Antibody mutations against a streptococcal bacteriocin immunity protein

The target is a bacteriocin immunity protein from Streptococcus, possibly a single domain of it: MKYDEKVVDKIINFILNPEITPEERKIFIQYKEVFTQRPDRELQNIMGLAEELRQLAVSNIHIGISLSPEVGKFYKEISTVGEFERNLGRGLISFGIGGS

The starting antibody Fv, numbered sequentially along each chain, is: VH: EVQLQQSGAELVRPGASVKLSCTTSGFTIRDAGIHWVKQRPEQGLEWIGRLIPRNGETKYDPKFQGKATITVDTSSNTAYLHLSSLTSEDTAVYYCDGQPYYSNGVYWGPGTSVTVSS VL: DIVMTQSPSSLTVTTGEKVTMTCKSSQSLYYSLYEVNALTWYQQKPGQSPKLLIYWASTRASGVPDRFTGSGSGTDFTLSISGVQAEDLAVYYCQNVDLNSLTFGAGTKLELK

Co-folded model of the target and the binder:
Amino acid sequence: MKYDEKVVDKIINFILNPEITPEERKIFIQYKEVFTQRPDRELQNIMGLAEELRQLAVSNIHIGISLSPEVGKFYKEISTVGEFERNLGRGLISFGIGGS
Amino acid sequence: EVQLQQSGAELVRPGASVKLSCTTSGFTIRDAGIHWVKQRPEQGLEWIGRLIPRNGETKYDPKFQGKATITVDTSSNTAYLHLSSLTSEDTAVYYCDGQPYYSNGVYWGPGTSVTVSS
Amino acid sequence: DIVMTQSPSSLTVTTGEKVTMTCKSSQSLYYSLYEVNALTWYQQKPGQSPKLLIYWASTRASGVPDRFTGSGSGTDFTLSISGVQAEDLAVYYCQNVDLNSLTFGAGTKLELK
Repeated sequence: MKYDEKVVDKIINFILNPEITPEERKIFIQYKEVFTQRPDRELQNIMGLAEELRQLAVSNIHIGISLSPEVGKFYKEISTVGEFERNLGRGLISFGIGGS
Repeated sequence: EVQLQQSGAELVRPGASVKLSCTTSGFTIRDAGIHWVKQRPEQGLEWIGRLIPRNGETKYDPKFQGKATITVDTSSNTAYLHLSSLTSEDTAVYYCDGQPYYSNGVYWGPGTSVTVSS
Repeated sequence: DIVMTQSPSSLTVTTGEKVTMTCKSSQSLYYSLYEVNALTWYQQKPGQSPKLLIYWASTRASGVPDRFTGSGSGTDFTLSISGVQAEDLAVYYCQNVDLNSLTFGAGTKLELK
């Protein structure tokens, strides 16, 4: 729960960020709902979000369009799911596990 | 149905300029990358440059900098290739291709023949 | 500058044969962050515009028959046609579609006996 709430807050910050693309925002809106509805599936949700962002990034490589800078940074963090998972356990990414 | 339409053949004199057009249907040009490609008679394909209409960004192959300028009019779904100071080396077919965002498609126009007559 | 080298420059075959052609880039086209190779294959039939054949080195474009197979990674890429048909008469071009460079190979011309 606490872990999912932190991730949902980060997703909300992206949704509200005016500098991300409409296509990026659509994915974050979708995953805000996914994380809210299935908090018990956090790692699967993170992997799904990463795959959606990867598909988005890849579809535009040939025209020279990349993910927005902040989204790209976030994608890099979550695309190494094993490292991301291990860092969450150590608090290195610091999503802030707290009680609710 | 996705289609690109290109302007008609051009016969021009050395030293002149020409402006070729490429109109898209089946997608909005603002939501695509637009590329221009040159093909001389019996020769291969040469990438000239691209335009990203959403932010106006262009990129050109160095050999076409100063020769080619790519512009767009999003209200008419039309991209343009302007070629300046024409020589016999510019005699070629010029293709536009459209690459809609978040799509794996690359859609080519029929090409515009430019003949530079000495 | 990324140089794209295609070989052979031409092939003459009969229908039903398998053909293989190669494309080599002077720099790696592999994007490890996205796990893709930024290489595209085009088919240009006589008198026609080029047509997208394969993207990301190995993914067939919509409507492309499964006899066309793209493979390879990094700097070395291959296009194979199993059971060549008469309509496959064309020049085949590879293109690097890297964010910093977009260059074509010189092409491989496929001719039928």

Every structure here is a computed model, and every binding outcome is a prediction rather than a measurement.

What happens with heavy-chain G33->A, where the CDR-H1 glycine only grazes target I63? The variant ranks lower than the starting design, which remains the parent sequence. It cannot be placed reliably on the target, so contacts offer no explanation, though there may be little room for a side chain here.

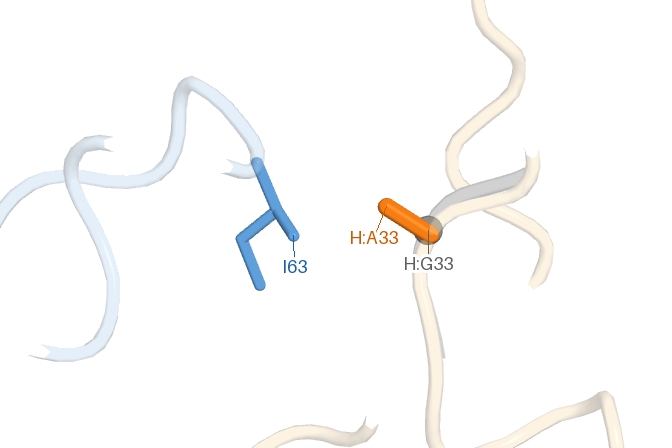
Heavy-chain G33->A beside target I63, with the old side chain gray, the new one orange and target residues blue. In every panel, a dashed line is a polar contact in that particular model; the text follows the consensus of the predictions, so the two can differ.

How does light-chain L102->F fare, given that this CDR-L3 leucine just brushes target H62? It ranks about level with the parent sequence and is not kept. The phenylalanine rests against target H62 and I63, but light-chain L99 loses target I61, so gain and loss may cancel.

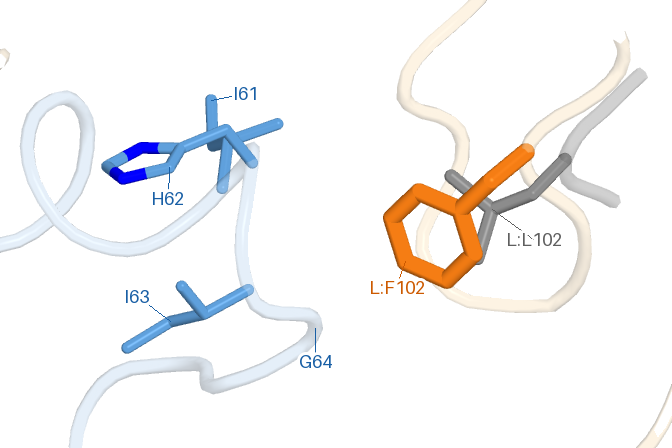
Light-chain L102->F with target I61, H62, I63 and G64.

What comes of combining heavy-chain P100->R and N104->L with light-chain E35->Y? The CDR-H3 proline and asparagine lightly touch target N60 and S59 respectively, while the CDR-L1 glutamate has no lasting contact. The trio is predicted to boost binding and becomes the parent sequence. Light-chain Y35 lies against target E83 and hydrogen-bonds to it, whereas heavy-chain R100 only skims target I63 and L104 makes no consistent contact. Heavy-chain Y102 also trades its backbone hydrogen bond with target N60 for a bond to target E52. Replacing an acid near another acid with a hydrogen-bond donor plausibly helps, but no mutation can be credited individually.

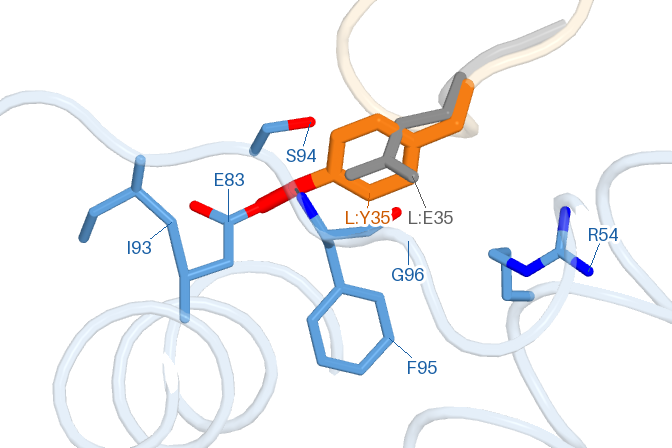
Light-chain E35->Y near target R54, E83 and I93 to G96, with the old binder laid onto the new pose.

What does heavy-chain Y101->Q do, when the CDR-H3 tyrosine lies against target E23, I63 and I65? This variant is a poorer predicted binder and is dropped. Glutamine keeps both isoleucines but loses target E23, and neighboring heavy-chain Y102 lets go of target E52 and Q55. In this setting, the ring may help position the loop.

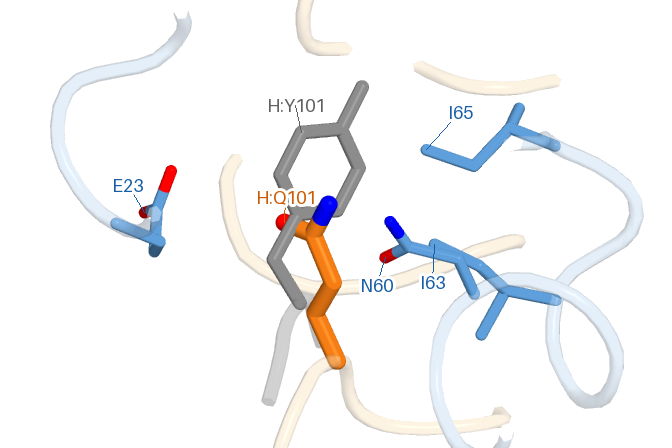
Heavy-chain Y101->Q with target E23, N60, I63 and I65.

How do heavy-chain D31->R and light-chain L99->F work together? The aspartate sits near the like charge of target E23, and the leucine contacts target I61, G64 and I65. The pair ranks worse, leaving the parent sequence unchanged. Arginine forms a salt bridge with target E23, but phenylalanine retains only target G64, and heavy-chain R50 loses its hydrogen bond to that glycine's backbone. The lost hydrophobic contacts may outweigh the improved charge pairing, although neither mutation is tested alone.

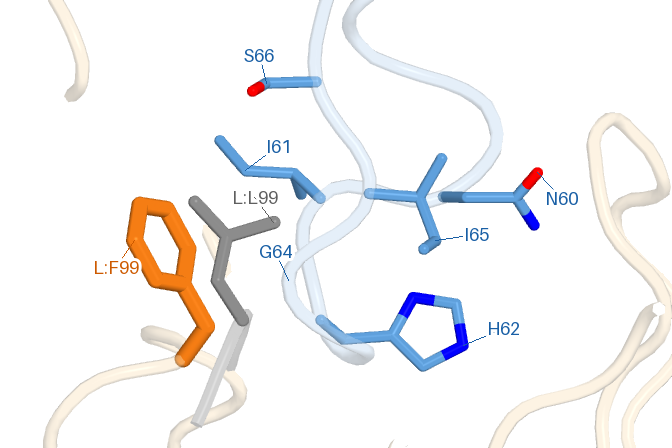
Light-chain L99->F with target N60, I61, H62, G64, I65 and S66.

What follows from heavy-chain Y101->P with light-chain Y35->E and V97->I? The heavy-chain tyrosine touches target E23, I63 and I65, the light-chain tyrosine bonds to target E83, and the valine meets target I61 and H62. The variant ranks far lower and is discarded. No dependable complex emerges. Proline might distort CDR-H3 and glutamate might repel target E83, but the causes cannot be separated.

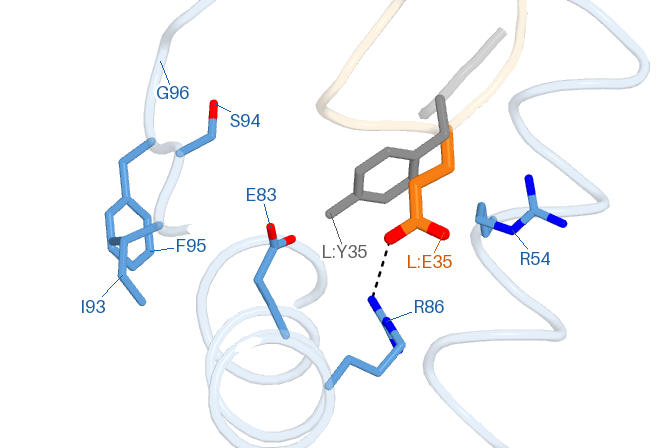
Light-chain Y35->E near target R54, E83, R86 and I93 to G96.

What is the effect of heavy-chain V106->P, at a CDR-H3 valine resting on target H62? The mutation is predicted to diminish binding and is not carried forward. Proline has no persistent contact with the target, heavy-chain Y102 loses target E52 and Q55, and light-chain Y34 loses target I61. Valine probably supports both the histidine contact and the loop's shape.

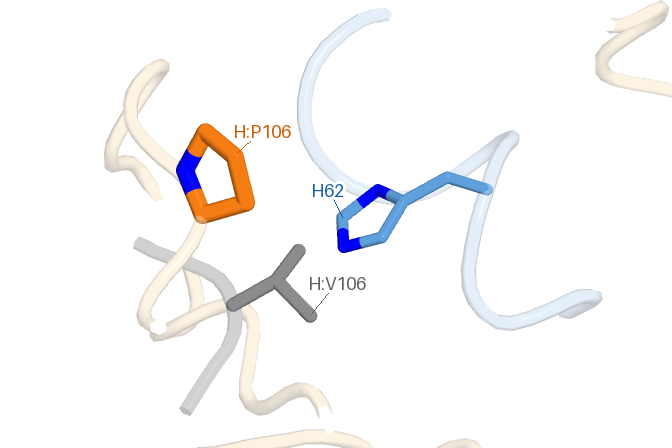
Heavy-chain V106->P beside target H62.

What if heavy-chain Y101->Q is paired with light-chain Y31->D? The heavy-chain tyrosine contacts target E23, I63 and I65, and the CDR-L1 tyrosine contacts target I61. This variant ranks higher, and both mutations enter the parent sequence. The antibody settles into a different position, with heavy-chain Q101 against target I63 and light-chain D31 against target I65. Heavy-chain D97 now meets target H62, and heavy-chain Q99 gains a hydrogen bond to the target S59 backbone and a contact with target N60, while heavy-chain R50 and I52 give up target G64 and I65. Since Y101->Q alone ranks lower on the same parent sequence, the benefit seems to require Y31->D, by itself or in combination. Removing bulk may let the target's loop seat differently.

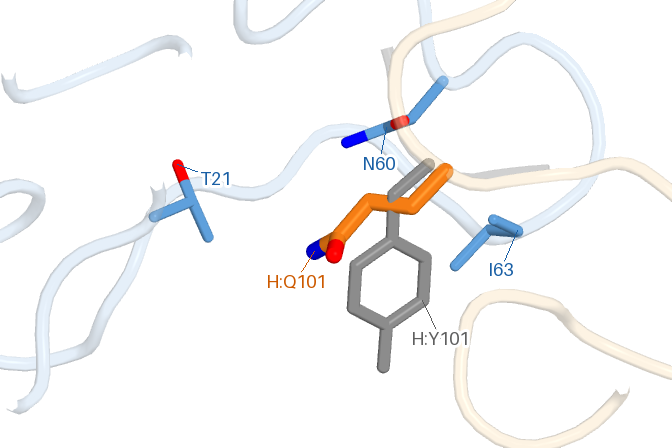
Heavy-chain Y101->Q with target T21, N60 and I63, with the old binder laid onto the new pose.

How does heavy-chain G33->Q fare, with the glycine still only brushing target I63? It ranks much worse and is set aside. Glutamine reaches target I65, but the antibody moves, and heavy-chain H35 and D97 lose their hydrogen bonds to target H62. Together with the alanine result, this suggests that the position favors glycine for its small size or backbone freedom.

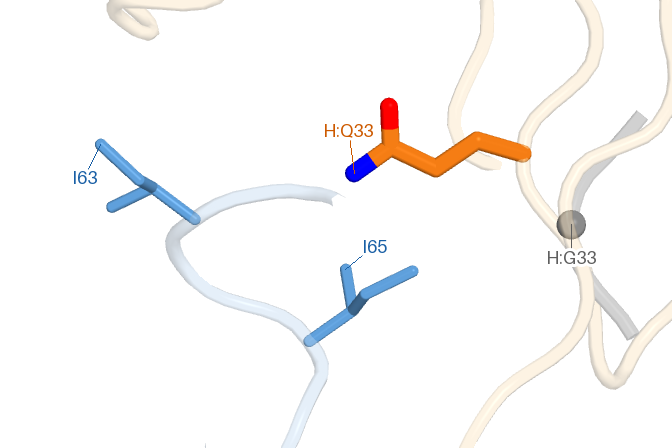
Heavy-chain G33->Q with target I63 and I65.

What results from heavy-chain Y102->Q with light-chain Y34->T and Y55->H? Heavy-chain Y102 lies against target T21, E23, L56 and N60, hydrogen-bonding to E24 and, through its own backbone, to N60. Light-chain Y34 makes a backbone hydrogen bond to target R54 and contacts it along with target A57, V58, I65 and Y75, while framework Y55 touches target I61. The variant is a far poorer predicted binder, so the parent sequence stands. The model finds no trustworthy arrangement, probably because smaller polar side chains cannot replace so much aromatic surface. Each mutation's share is unknown.

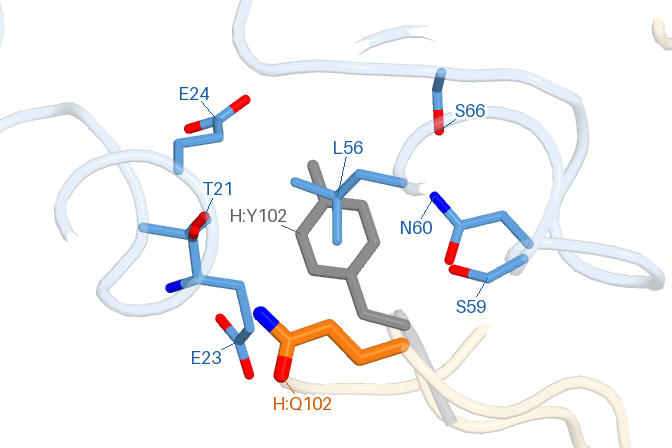
Heavy-chain Y102->Q near target T21, E23, E24, L56, S59, N60 and S66, with the variant laid onto the earlier design's pose.

What about heavy-chain V106->S, now that the valine touches both target I61 and H62? This single change is predicted to diminish binding sharply and is rejected. The variant has no reliable placement to inspect, but small, polar serine is presumably a poor substitute for a branched hydrophobic group beside target I61.

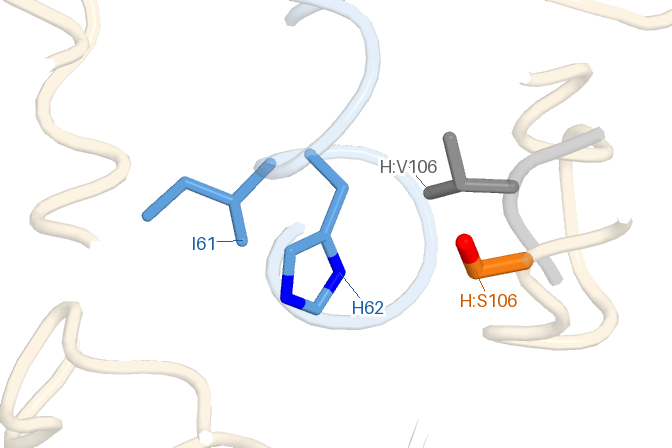
Heavy-chain V106->S with target I61 and H62.

How do heavy-chain Q99->R and Y102->R perform alongside light-chain Y34->R? The glutamine hydrogen-bonds to the backbone of target S59, I61, H62 and I63. The heavy-chain tyrosine spans target T21, E23, E24, L56 and N60, and the light-chain tyrosine covers target R54, A57, V58, I65 and Y75. The variant ranks far lower and is not retained. In an altered binding position, heavy-chain R99 touches only target H62 and heavy-chain R102 merely grazes target E23. Light-chain R34 keeps the backbone bond to target R54, bonds to the target A57 backbone and contacts target A57, V58 and I61, but loses target I65 and Y75. Heavy-chain H35 and D97 also lose their bonds to target H62. Collectively, the arginines seem unable to replace the glutamine's backbone bonds and the tyrosines' broad contacts.

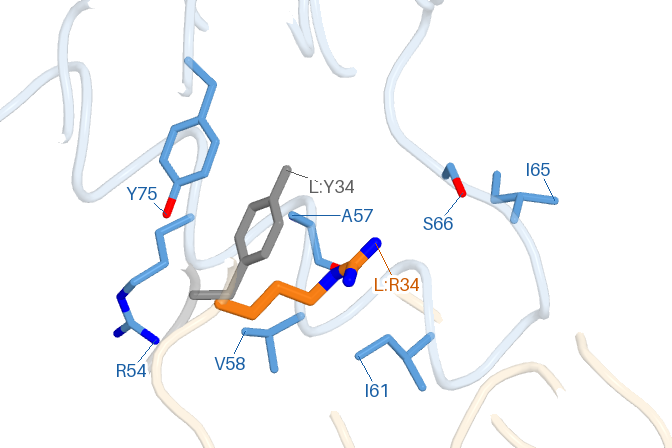
Light-chain Y34->R with target R54, A57, V58, I61, I65, S66 and Y75.

What does light-chain V97->P do, where the CDR-L3 valine makes only faint contact with target I61? The variant is a better predicted binder and takes over as the parent sequence. Proline just skims target I61 and H62, light-chain L99 gains target I63, and heavy-chain Q99 loses its bond to that residue's backbone. These small changes do not clearly explain the result, though proline may hold CDR-L3 in a useful shape.

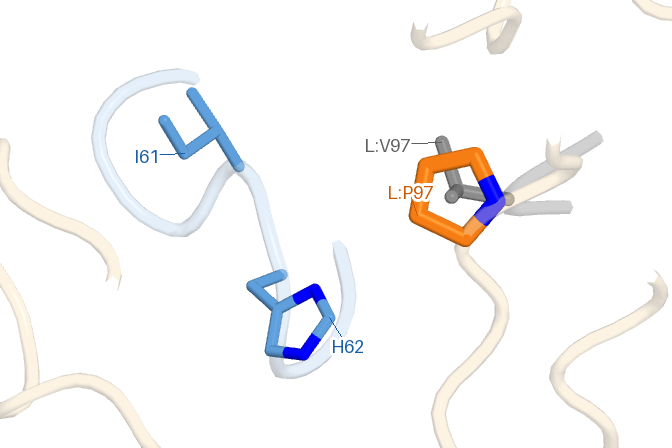
Light-chain V97->P with target I61 and H62.

What comes of heavy-chain D31->N, R100->P and V106->T together? The aspartate has no regular target contact, the arginine brushes target I63, and the valine rests on target I61 and H62. The combination ranks much worse and is not adopted. Asparagine stays out of contact, proline makes a backbone hydrogen bond to target N60, and threonine keeps target I61 but loses H62. Light-chain Y42 also loses its hydrogen bond to target H62, and heavy-chain L104 loses target I61. A cost from threonine would fit the other results at position 106, but it is not isolated here.

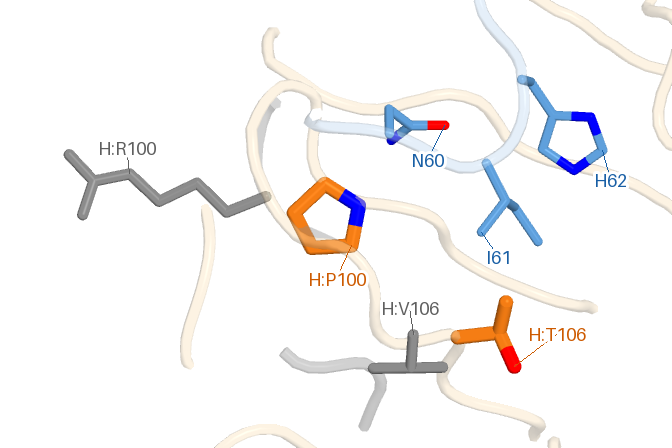
Heavy-chain V106->T and R100->P with target N60, I61 and H62.

How do light-chain D31->I, L33->I and Y55->F fare? The aspartate touches target I65, the leucine contacts target Y75 and K76 with a backbone hydrogen bond to Y75, and the tyrosine meets target I61. The variant ranks lower, and the parent sequence is kept. Light-chain I33 and F55 preserve their predecessors' contacts, but light-chain I31 scarcely reaches target I65. Light-chain Y42 loses its bond to target H62, and light-chain Y34 no longer rests against target R54. These indirect losses may explain the decline, though which mutation causes them is unclear.

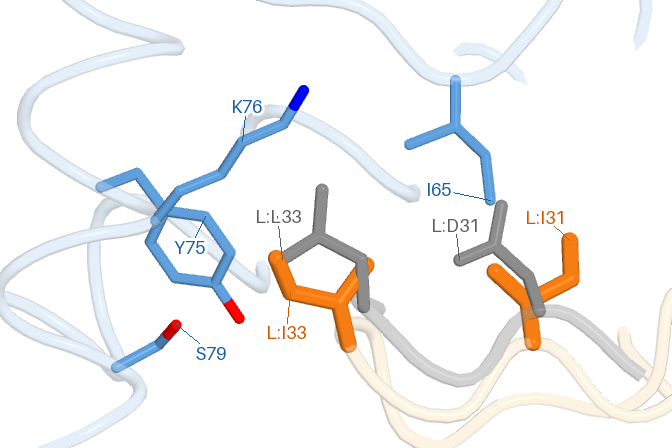
Light-chain L33->I and D31->I with target I65, Y75, K76 and S79.

The best design carries heavy-chain P100->R, Y101->Q and N104->L with light-chain Y31->D, E35->Y and V97->P. It ranks far higher than the start and has a confidently modeled interface: VH: EVQLQQSGAELVRPGASVKLSCTTSGFTIRDAGIHWVKQRPEQGLEWIGRLIPRNGETKYDPKFQGKATITVDTSSNTAYLHLSSLTSEDTAVYYCDGQRQYSLGVYWGPGTSVTVSS VL: DIVMTQSPSSLTVTTGEKVTMTCKSSQSLYDSLYYVNALTWYQQKPGQSPKLLIYWASTRASGVPDRFTGSGSGTDFTLSISGVQAEDLAVYYCQNPDLNSLTFGAGTKLELK

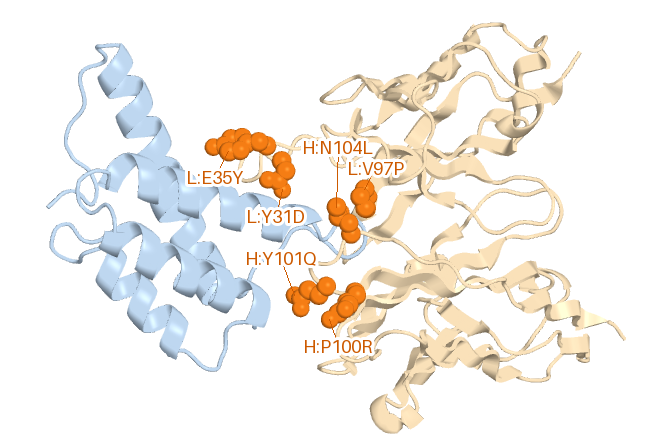
The whole final complex, with the target pale blue, the binder pale orange and side chains that differ from the start as orange spheres.

The predictions favor a binder built around the target's S59 to I65 stretch. Target H62 takes hydrogen bonds from heavy-chain H35 and D97 and light-chain Y42, while the amide side chain of heavy-chain Q99 suits the nearby target backbone. Target I61 is covered by hydrophobic and aromatic groups from heavy-chain L104 and V106 and light-chain Y55 and W56, and target I63 by heavy-chain Q99 and Q101 and light-chain L99. On the flanks, large aromatics appear preferred: heavy-chain Y102 by target E23, E24 and L56, and light-chain Y34 by target R54, V58 and Y75, with light-chain L33 against target Y75 and K76.

The models also favor glycine at heavy-chain 33, valine at heavy-chain 106, proline at light-chain 97, and light-chain D31 paired with heavy-chain Q101. They argue against adding a side chain at heavy-chain 33, placing proline or a polar residue at heavy-chain 106, replacing the flanking tyrosines together, or gaining a new contact at the expense of the hydrogen bonds around target H62.